# An antibody Fv against a Lachnospiraceae DUF3368 domain-containing protein

A lone cysteine, set in a helix among hydrophobic and acidic neighbours, marked the site addressed on this DUF3368 domain-containing protein from Lachnospiraceae. Every structure here was modelled, and every binding outcome was a prediction drawn from the modelled interface, not a measurement.

Target sequence: MIVVSDTTPLISLLKIKRVDLLKELFGEVLIPQAVFDELTSDKRFQVEADQICQKEFIFVKRVNVPESVNILKRATGLDQGESEAIVLTDELKADILLMDEARGRNVSAQMGLSIMGTIGK

Starting Fv: VH: QVQLVQSGAEVKKPGASVKVSCKAFGYTFTEGLLHWVRQAPGQGLEWVGWIALNGGSAKYAQKFQGRVTMTRDTSISTAYMELSRLRSDDTAVYYCARPPEGGRLPTLAVWGQGTMVTVSS VL: DIQMTQSPSSVSASVGDRVTIACRASQDISSSLNWYQQRPGKAPQLLIYAADKLESGVPSRFSGSGSGTDFTLTINSLQPEDFATYYCQQYKGWPWTFGGGTKLEIK

Structure prediction before any mutation:
Amino acid sequence: MIVVSDTTPLISLLKIKRVDLLKELFGEVLIPQAVFDELTSDKRFQVEADQICQKEFIFVKRVNVPESVNILKRATGLDQGESEAIVLTDELKADILLMDEARGRNVSAQMGLSIMGTIGK
Amino acid sequence: QVQLVQSGAEVKKPGASVKVSCKAFGYTFTEGLLHWVRQAPGQGLEWVGWIALNGGSAKYAQKFQGRVTMTRDTSISTAYMELSRLRSDDTAVYYCARPPEGGRLPTLAVWGQGTMVTVSS
Amino acid sequence: DIQMTQSPSSVSASVGDRVTIACRASQDISSSLNWYQQRPGKAPQLLIYAADKLESGVPSRFSGSGSGTDFTLTINSLQPEDFATYYCQQYKGWPWTFGGGTKLEIK
Repeated sequence: MIVVSDTTPLISLLKIKRVDLLKELFGEVLIPQAVFDELTSDKRFQVEADQICQKEFIFVKRVNVPESVNILKRATGLDQGESEAIVLTDELKADILLMDEARGRNVSAQMGLSIMGTIGK
Repeated sequence: QVQLVQSGAEVKKPGASVKVSCKAFGYTFTEGLLHWVRQAPGQGLEWVGWIALNGGSAKYAQKFQGRVTMTRDTSISTAYMELSRLRSDDTAVYYCARPPEGGRLPTLAVWGQGTMVTVSS
Repeated sequence: DIQMTQSPSSVSASVGDRVTIACRASQDISSSLNWYQQRPGKAPQLLIYAADKLESGVPSRFSGSGSGTDFTLTINSLQPEDFATYYCQQYKGWPWTFGGGTKLEIK
């Protein structure tokens, strides 16, 4: 099973110290480079970044075709992290995309991607 | 796939500073953490800290806080560790280490060759 | 900080022997433990992650076990290249900490 996560689902679970549920549910979880960069560059997320860096089941992946991300951002107005998560999910033919933000979920559904939010929807 | 090559041995007097470099070669498609670990002669290993290679934020072990600075120059794929106000018990081999490309974040599988730093009067 | 205690500090063994090295954490670290091999004059090499999972390319004669506070590295049928120093290292909390090492010597 290939699972990709956006920032918000990760932050939600990290804040309540339940990120290990992702391991139990999915085994391994991929995050785009932009999501990792957001967590590790913002001082407000220092505790969350510390947790994620200790999880052997979380992988950081780069998008193969960065121009696809730029096109999606221009077409939809999504941010870098959301756009990378969507493109990476499509490139890897991932089984699930974890995304909570409403515009990102709508774009993903229109692209035929399988999405899930933090509460399992 | 990533090879880490460190700068050469250094001899310093107490009170001086040293800056060790670690240059990455090969396929590095994931920007993650780079760790620094030291080993005094005939002794075990001690974690010094990490730096997030893209954003440049760093975390240091408490005993080095205030004396160590980790930086990087992404244009030449090189990380640096500077240790100031050296004392004789800072004599050690200093290693840079990181996960392999696309690897699990807490798995230090790629190591530089080490840089011997000798602090003597 | 989480303290990591290894025992024994050294062991003498012969090629073909089975060797067991212990590592104890000062608090529960679940399975967040790496094992490293360090040959003289070389950088450490990762053998085991997550307490019991072999890193790619590591021979199957190496195995890890344990959870919580007590962990074991086992080497079945020692080979000449296995004579080195072995370190455990926890990644449950910052700072990451290493055991004091176990030197494996030829008898």

Numbering ran sequentially along each chain, without an antibody scheme. Binder residues are marked VH or VL, and unmarked residues belong to the target.

At the start, VH Leu33 and VH Leu105 lay against Phe36 and the cysteine, Cys53. Around them, CDR-H2 met Asp37, Thr40 and Asp50, CDR-H3 reached the strand bearing Phe59 and Val60, and VL touched Asp50, Gln54 and Glu56.

## The hydrophobic centre and its flanking helices

VH L105I/P106Y was predicted to reduce binding sharply. VH Leu105 had rested on Phe36, Cys53 and Val60, and VH Pro106 on Gln54, Lys55 and Glu56, but the variant could not be placed reliably. Exchanging a compact, rigid proline for tyrosine may have disturbed CDR-H3, although neither substitution was tested alone.

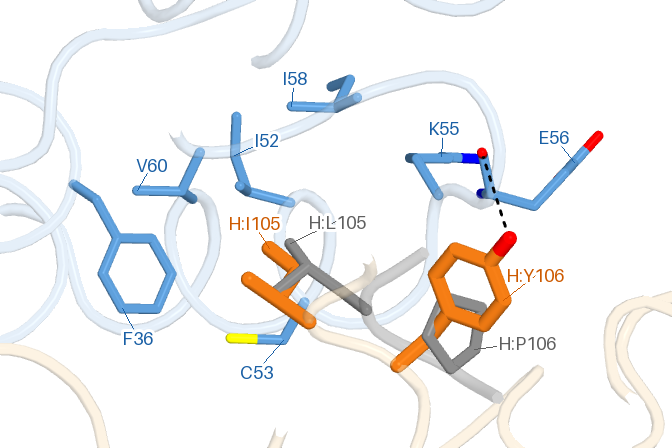
VH L105I/P106Y near Phe36, Cys53 and Glu56, with old side chains gray, new ones orange and target residues blue. In every panel, a dashed line is a polar contact in that particular model; the text follows the consensus of the predictions, so the two can differ.

Versus the starting design, VH G102I with VL W96R was predicted to be a far weaker binder. VH Gly102 had only grazed Phe59 and Lys61, and VL Trp96 Cys53 and Gln54. No dependable complex emerged, and such light contacts did not explain the loss; the original residues may have supported loop shape.

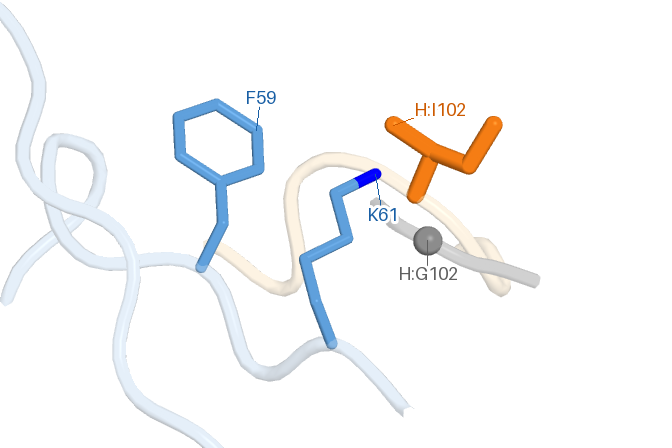
VH G102I laid onto the earlier design's pose, beside Phe59 and Lys61.

Incorporating VH K59H/L105I reduced the predicted affinity. VH His59 offered Asp50 a hydrogen bond in place of lysine's salt bridge, and VH Asn54 lost its hydrogen bond to Asp37. VH Ile105 kept leucine's partners and added Ile52 and Ile58, but broader packing apparently did not make up for the polar losses.

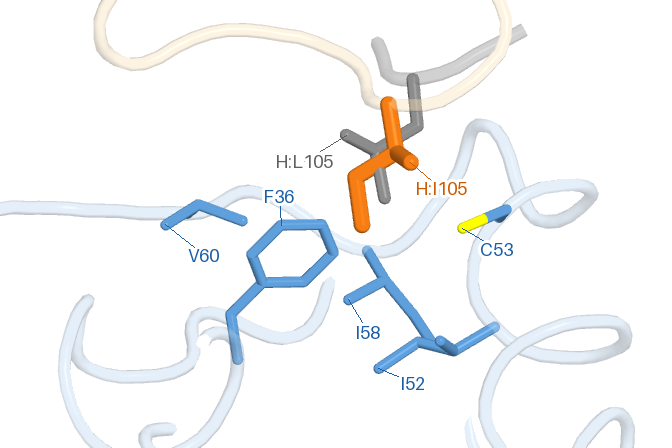
VH L105I among Phe36, Ile52, Cys53, Ile58 and Val60.

Once VH N54Y/S57T was made, the Fv was expected to grip the target more tightly, and it became the best design so far. In CDR-H2, VH Tyr54 still lay against Asp37 but gave up the hydrogen bond, while VH Thr57 preserved serine's bond to the Thr40 backbone. VH Glu31 gained contact with Gln33. These modest changes did not reveal which substitution helped.

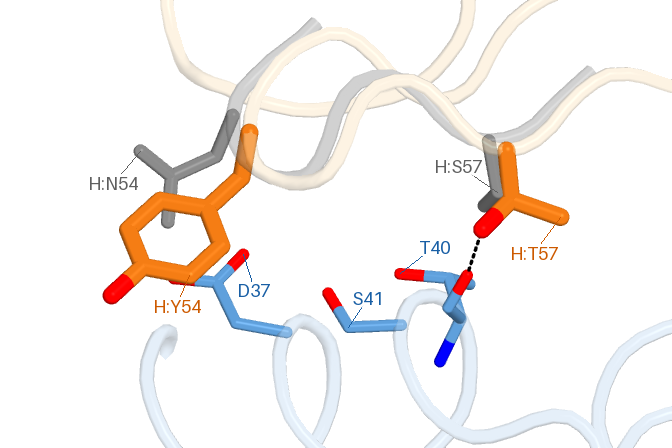
VH N54Y/S57T beside Asp37, Thr40 and Ser41.

## The rim from Asp50 to Glu56

With VH G103Y/P106Y, the modelled grip was much worse. VH Gly103 had skimmed Phe59 and VH Pro106 had fitted against Gln54 through Glu56, whereas the variant had no trustworthy placement. Aromatic rings in place of glycine and proline plausibly changed the shape of CDR-H3.

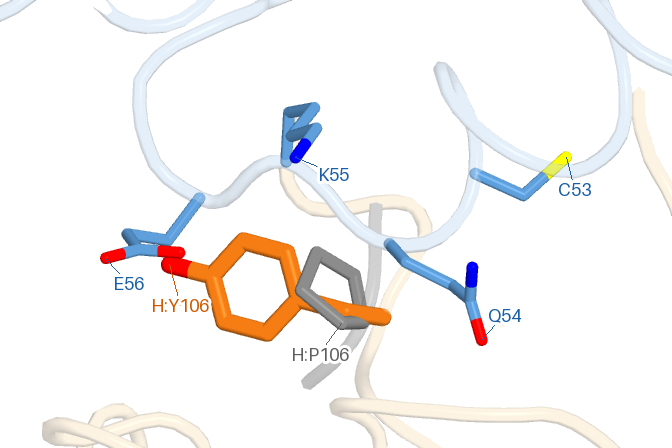
VH P106Y beside Cys53, Gln54, Lys55 and Glu56.

VH K59Y with VL Y91D was notable for greatly impairing predicted binding. The substitutions removed the lysine that paired with Asp50 and the tyrosine that hydrogen-bonded to Glu56, and no reliable pose remained. Losing a positive charge while adding a negative one probably suited this acidic rim poorly.

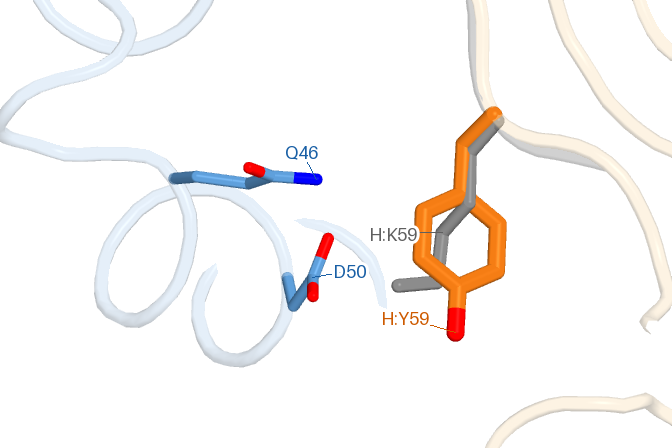
VH K59Y laid onto the earlier design's pose, near Gln46 and Asp50.

What VL Y91N/G93K did was lower computed binding steeply. VL Asn91 lost the bond to Glu56 and merely brushed Gln54, although the VL Lys93 backbone gained a hydrogen bond to Gln54. Farther away, VH Glu31 left Arg62 and approached the like-charged Asp37, and VH Arg104 lost its bonds to Glu28 and Glu56, suggesting a shift across the interface.

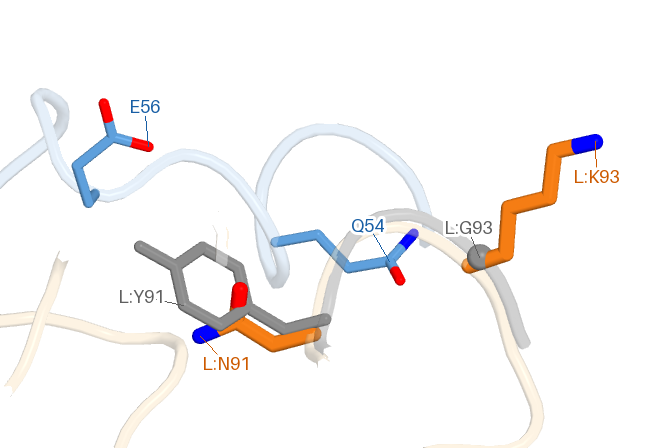
VL Y91N/G93K beside Gln54 and Glu56.

Versus the best design so far, VH G32L with VL Y91F was predicted to be the stronger binder, and both were carried forward. In CDR-H1, VH Gly32 had scarcely reached Gln33 and Phe36, whereas leucine packed against Val60. VL Phe91, lacking the hydroxyl, lay against Glu56 instead of hydrogen-bonding to it. VH Gly103 gained a main-chain bond with Val60 as VH Arg104 released Glu28 and Glu56. The new packing and backbone pairing seemingly outweighed those losses.

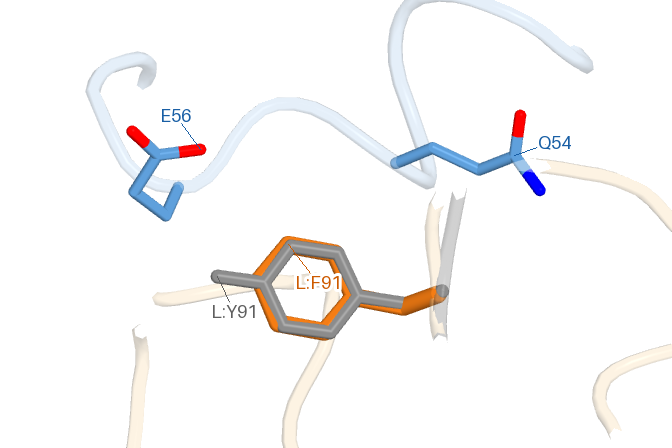
VL Y91F beside Gln54 and Glu56.

## The Phe36 helix and the Val60 strand

Incorporating VH L32G/T57G cut the predicted affinity substantially. The glycines gave up packing on Val60 and the hydrogen bond to the Thr40 backbone, and the VH Gly103 bond to Val60 disappeared. VH Arg104 regained its bonds to Glu28 and Glu56, which appeared to be poor compensation.

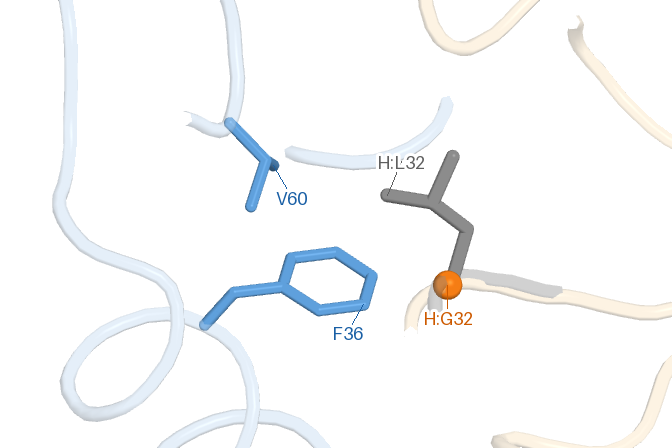
VH L32G near Phe36 and Val60.

Once VH L33F and VL G93P were made, the Fv was expected to hold the target more loosely. VH Phe33 retained Phe36 and Cys53 and added Thr40, while VL Pro93, like glycine, hardly touched Gln54. The contacts did not explain the decline; crowding by the ring or strain from the proline remained possible.

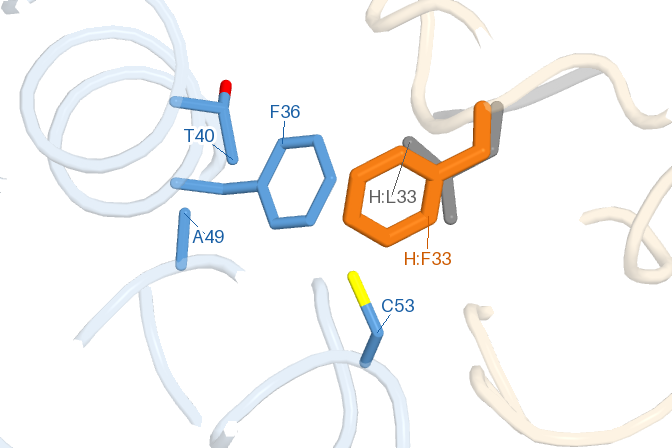
VH L33F among Phe36, Thr40, Ala49 and Cys53.

With VH E31L/G102W, the predicted grip was worse. VH Leu31 still touched Gln33 and Arg62 but could not form glutamate's salt bridge to Arg62. VH Trp102 leaned on Lys61, where glycine had made a backbone hydrogen bond. Hydrophobic bulk seemed a poor exchange for polar bonds at this basic edge.

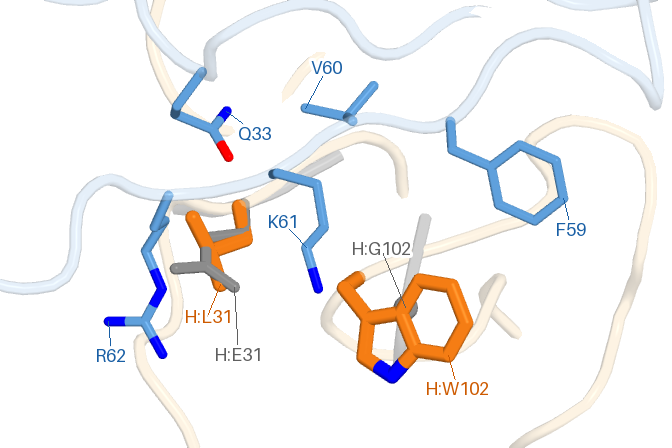
VH E31L/G102W near Gln33, Lys61 and Arg62.

VH Y54N/R104P was notable for improving predicted binding, and it became the best design so far. The restored VH Asn54 recovered its hydrogen bond to Asp37, and VH Pro104 packed against Glu56 as well as Phe59, arginine's remaining partner. VH Leu32 reached Phe36, and VH Thr57 added packing and a main-chain bond with Thr40. Backbone pairing with Val60 passed from VH Gly103 to VH Gly102, which lost its bond to Lys61. Proline may have steadied the loop, but its effect was not separated from the reversion.

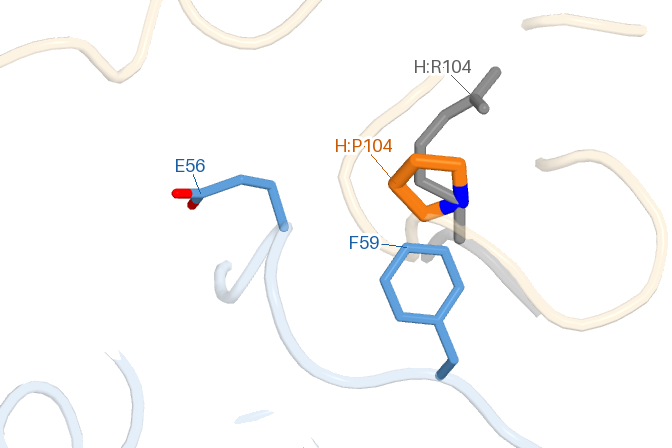
VH R104P beside Glu56 and Phe59.

The computed effect of VH G102A/G103Y was a large drop in binding. VH Gly102 had paired with the Val60 backbone and VH Gly103 had lightly touched Phe59, but the variant could not be positioned with confidence. This close approach to the strand may have depended on glycine's small size or backbone freedom.

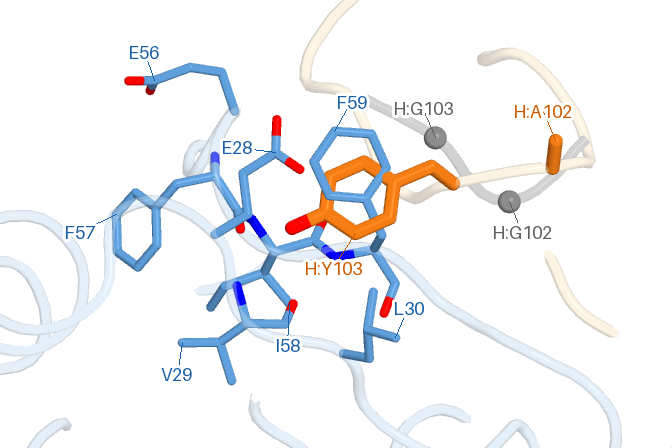
VH G102A/G103Y laid onto the earlier design's pose, near Glu28, Leu30, Phe57 and Phe59.

## The surfaces around Thr40 and Gln54

Versus the best design so far, VH A58S/P106Q was predicted to be the weaker binder. VH Ser58, like alanine, stayed at the fringe of Lys43 and Gln46. VH Gln106 added hydrogen bonds to the Cys53 and Lys55 backbones, yet VH Trp50 lost Cys53, VH Pro104 lost Glu56, and VH Gly102 lost its Val60 bond. VH Pro106 had probably helped to position its neighbours.

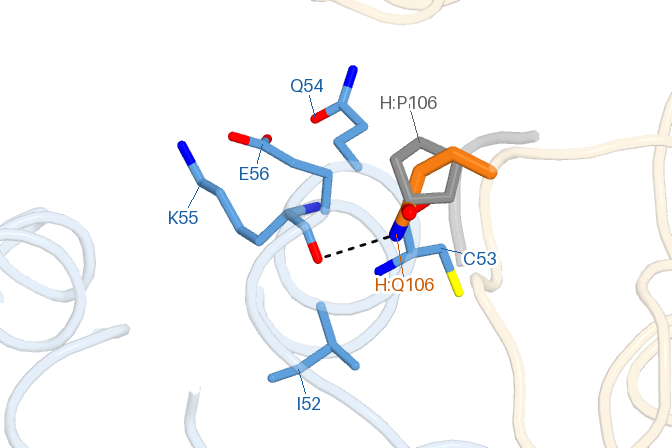
VH P106Q beside Cys53, Gln54, Lys55 and Glu56.

Incorporating VH G55S with VL W96A lowered the expected affinity. VH Ser55 bonded to the Thr40 backbone and packed on Ser41, both of which glycine had only grazed, while VL Ala96 lost tryptophan's faint contacts. VH Trp50 left Cys53, and Thr40 lost its packing with VH Ala52 and its main-chain bond with VH Thr57. VL Trp96 may have buttressed the site, or the serine may have displaced CDR-H2.

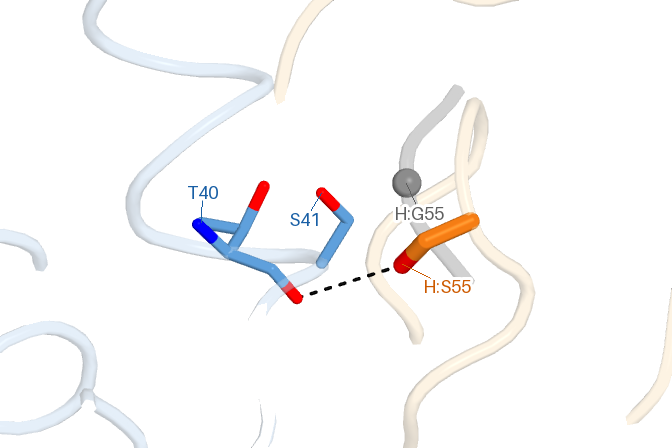
VH G55S beside Thr40 and Ser41.

Once VH P106Y and VL W94H were made, the modelled grip was far looser. VH Tyr106 bonded to the Glu56 backbone but no longer packed on Gln54, while VL His94 still engaged Asp50 and Gln54. The cost seemed to lie partly elsewhere, since VH Lys59 lost its salt bridge to Asp50, VH Gly102 its Val60 bond, and VH Pro104 its Glu56 contact.

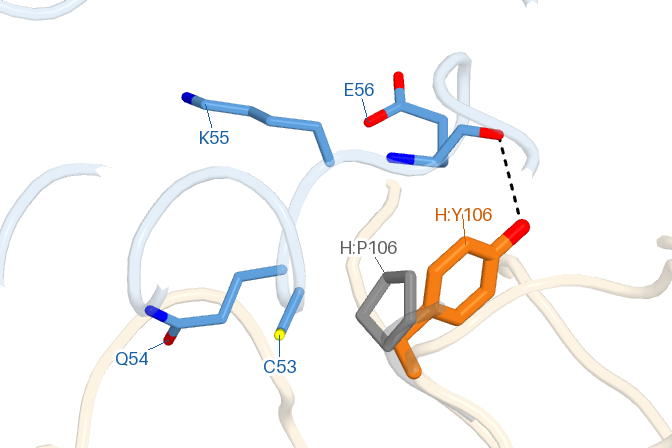
VH P106Y near Cys53, Gln54, Lys55 and Glu56.

With VH G103T and VL W94Y, the Fv was predicted to grip much worse. VH Gly103 had barely met Phe59, whereas VL Trp94 had both packed against and hydrogen-bonded to Asp50 and Gln54. Without a reliable complex, a branched residue in CDR-H3 and a smaller ring in CDR-L3 were both plausible causes.

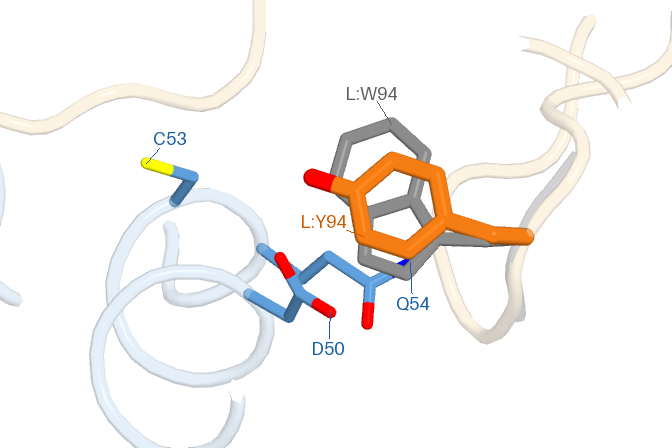
VL W94Y laid onto the earlier design's pose, beside Asp50, Cys53 and Gln54.

## The whole interface

The best design overall carried VH G32L/S57T/R104P and VL Y91F. Its interface was modelled with confidence, and it was predicted to bind far better than the starting Fv.

Final Fv: VH: QVQLVQSGAEVKKPGASVKVSCKAFGYTFTELLLHWVRQAPGQGLEWVGWIALNGGTAKYAQKFQGRVTMTRDTSISTAYMELSRLRSDDTAVYYCARPPEGGPLPTLAVWGQGTMVTVSS VL: DIQMTQSPSSVSASVGDRVTIACRASQDISSSLNWYQQRPGKAPQLLIYAADKLESGVPSRFSGSGSGTDFTLTINSLQPEDFATYYCQQFKGWPWTFGGGTKLEIK

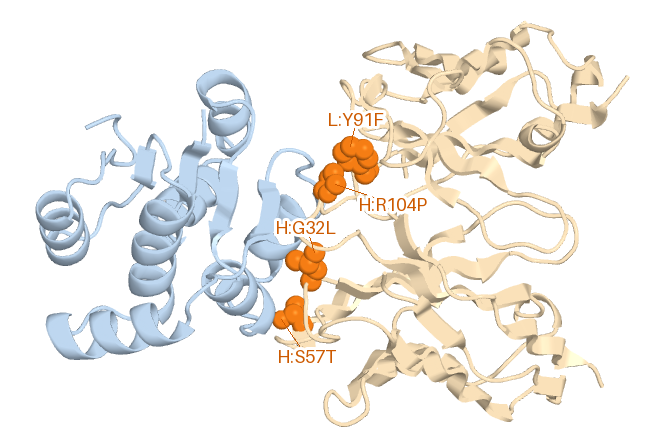
The whole final complex, with the target pale blue, the binder pale orange and side chains that differ from the start as orange spheres.

The predictions favoured an aliphatic centre, with leucines at VH 32, 33 and 105 covering Phe36, Ile52, Cys53 and Val60, assisted by VH Trp50. Around it they favoured matched polar partners: VH Glu31 for Arg62, VH Lys59 for Asp50, VH Thr57 for the Thr40 backbone and VH Asn54 for Asp37, although tyrosine at VH 54 also appeared in improved designs. The preferred CDR-H3 kept glycines at VH 102 and 103 beside the strand and prolines at VH 104 and 106 against Glu56 and its neighbours. Aromatic VL Phe91 and VL Trp94 covered the rim, with VL Trp96 nearby.

Designs fared worse in the predictions when they enlarged those glycines, replaced VH Pro106, VH Lys59 or either CDR-L3 tryptophan, or put a small polar residue at VL 91. Because substitutions came in pairs, these preferences remained inferences. A new local contact was generally not favoured when established contacts elsewhere were lost with it, unless the design also gained packing or backbone pairing near the hydrophobic centre while keeping its salt bridges to Asp50 and Arg62.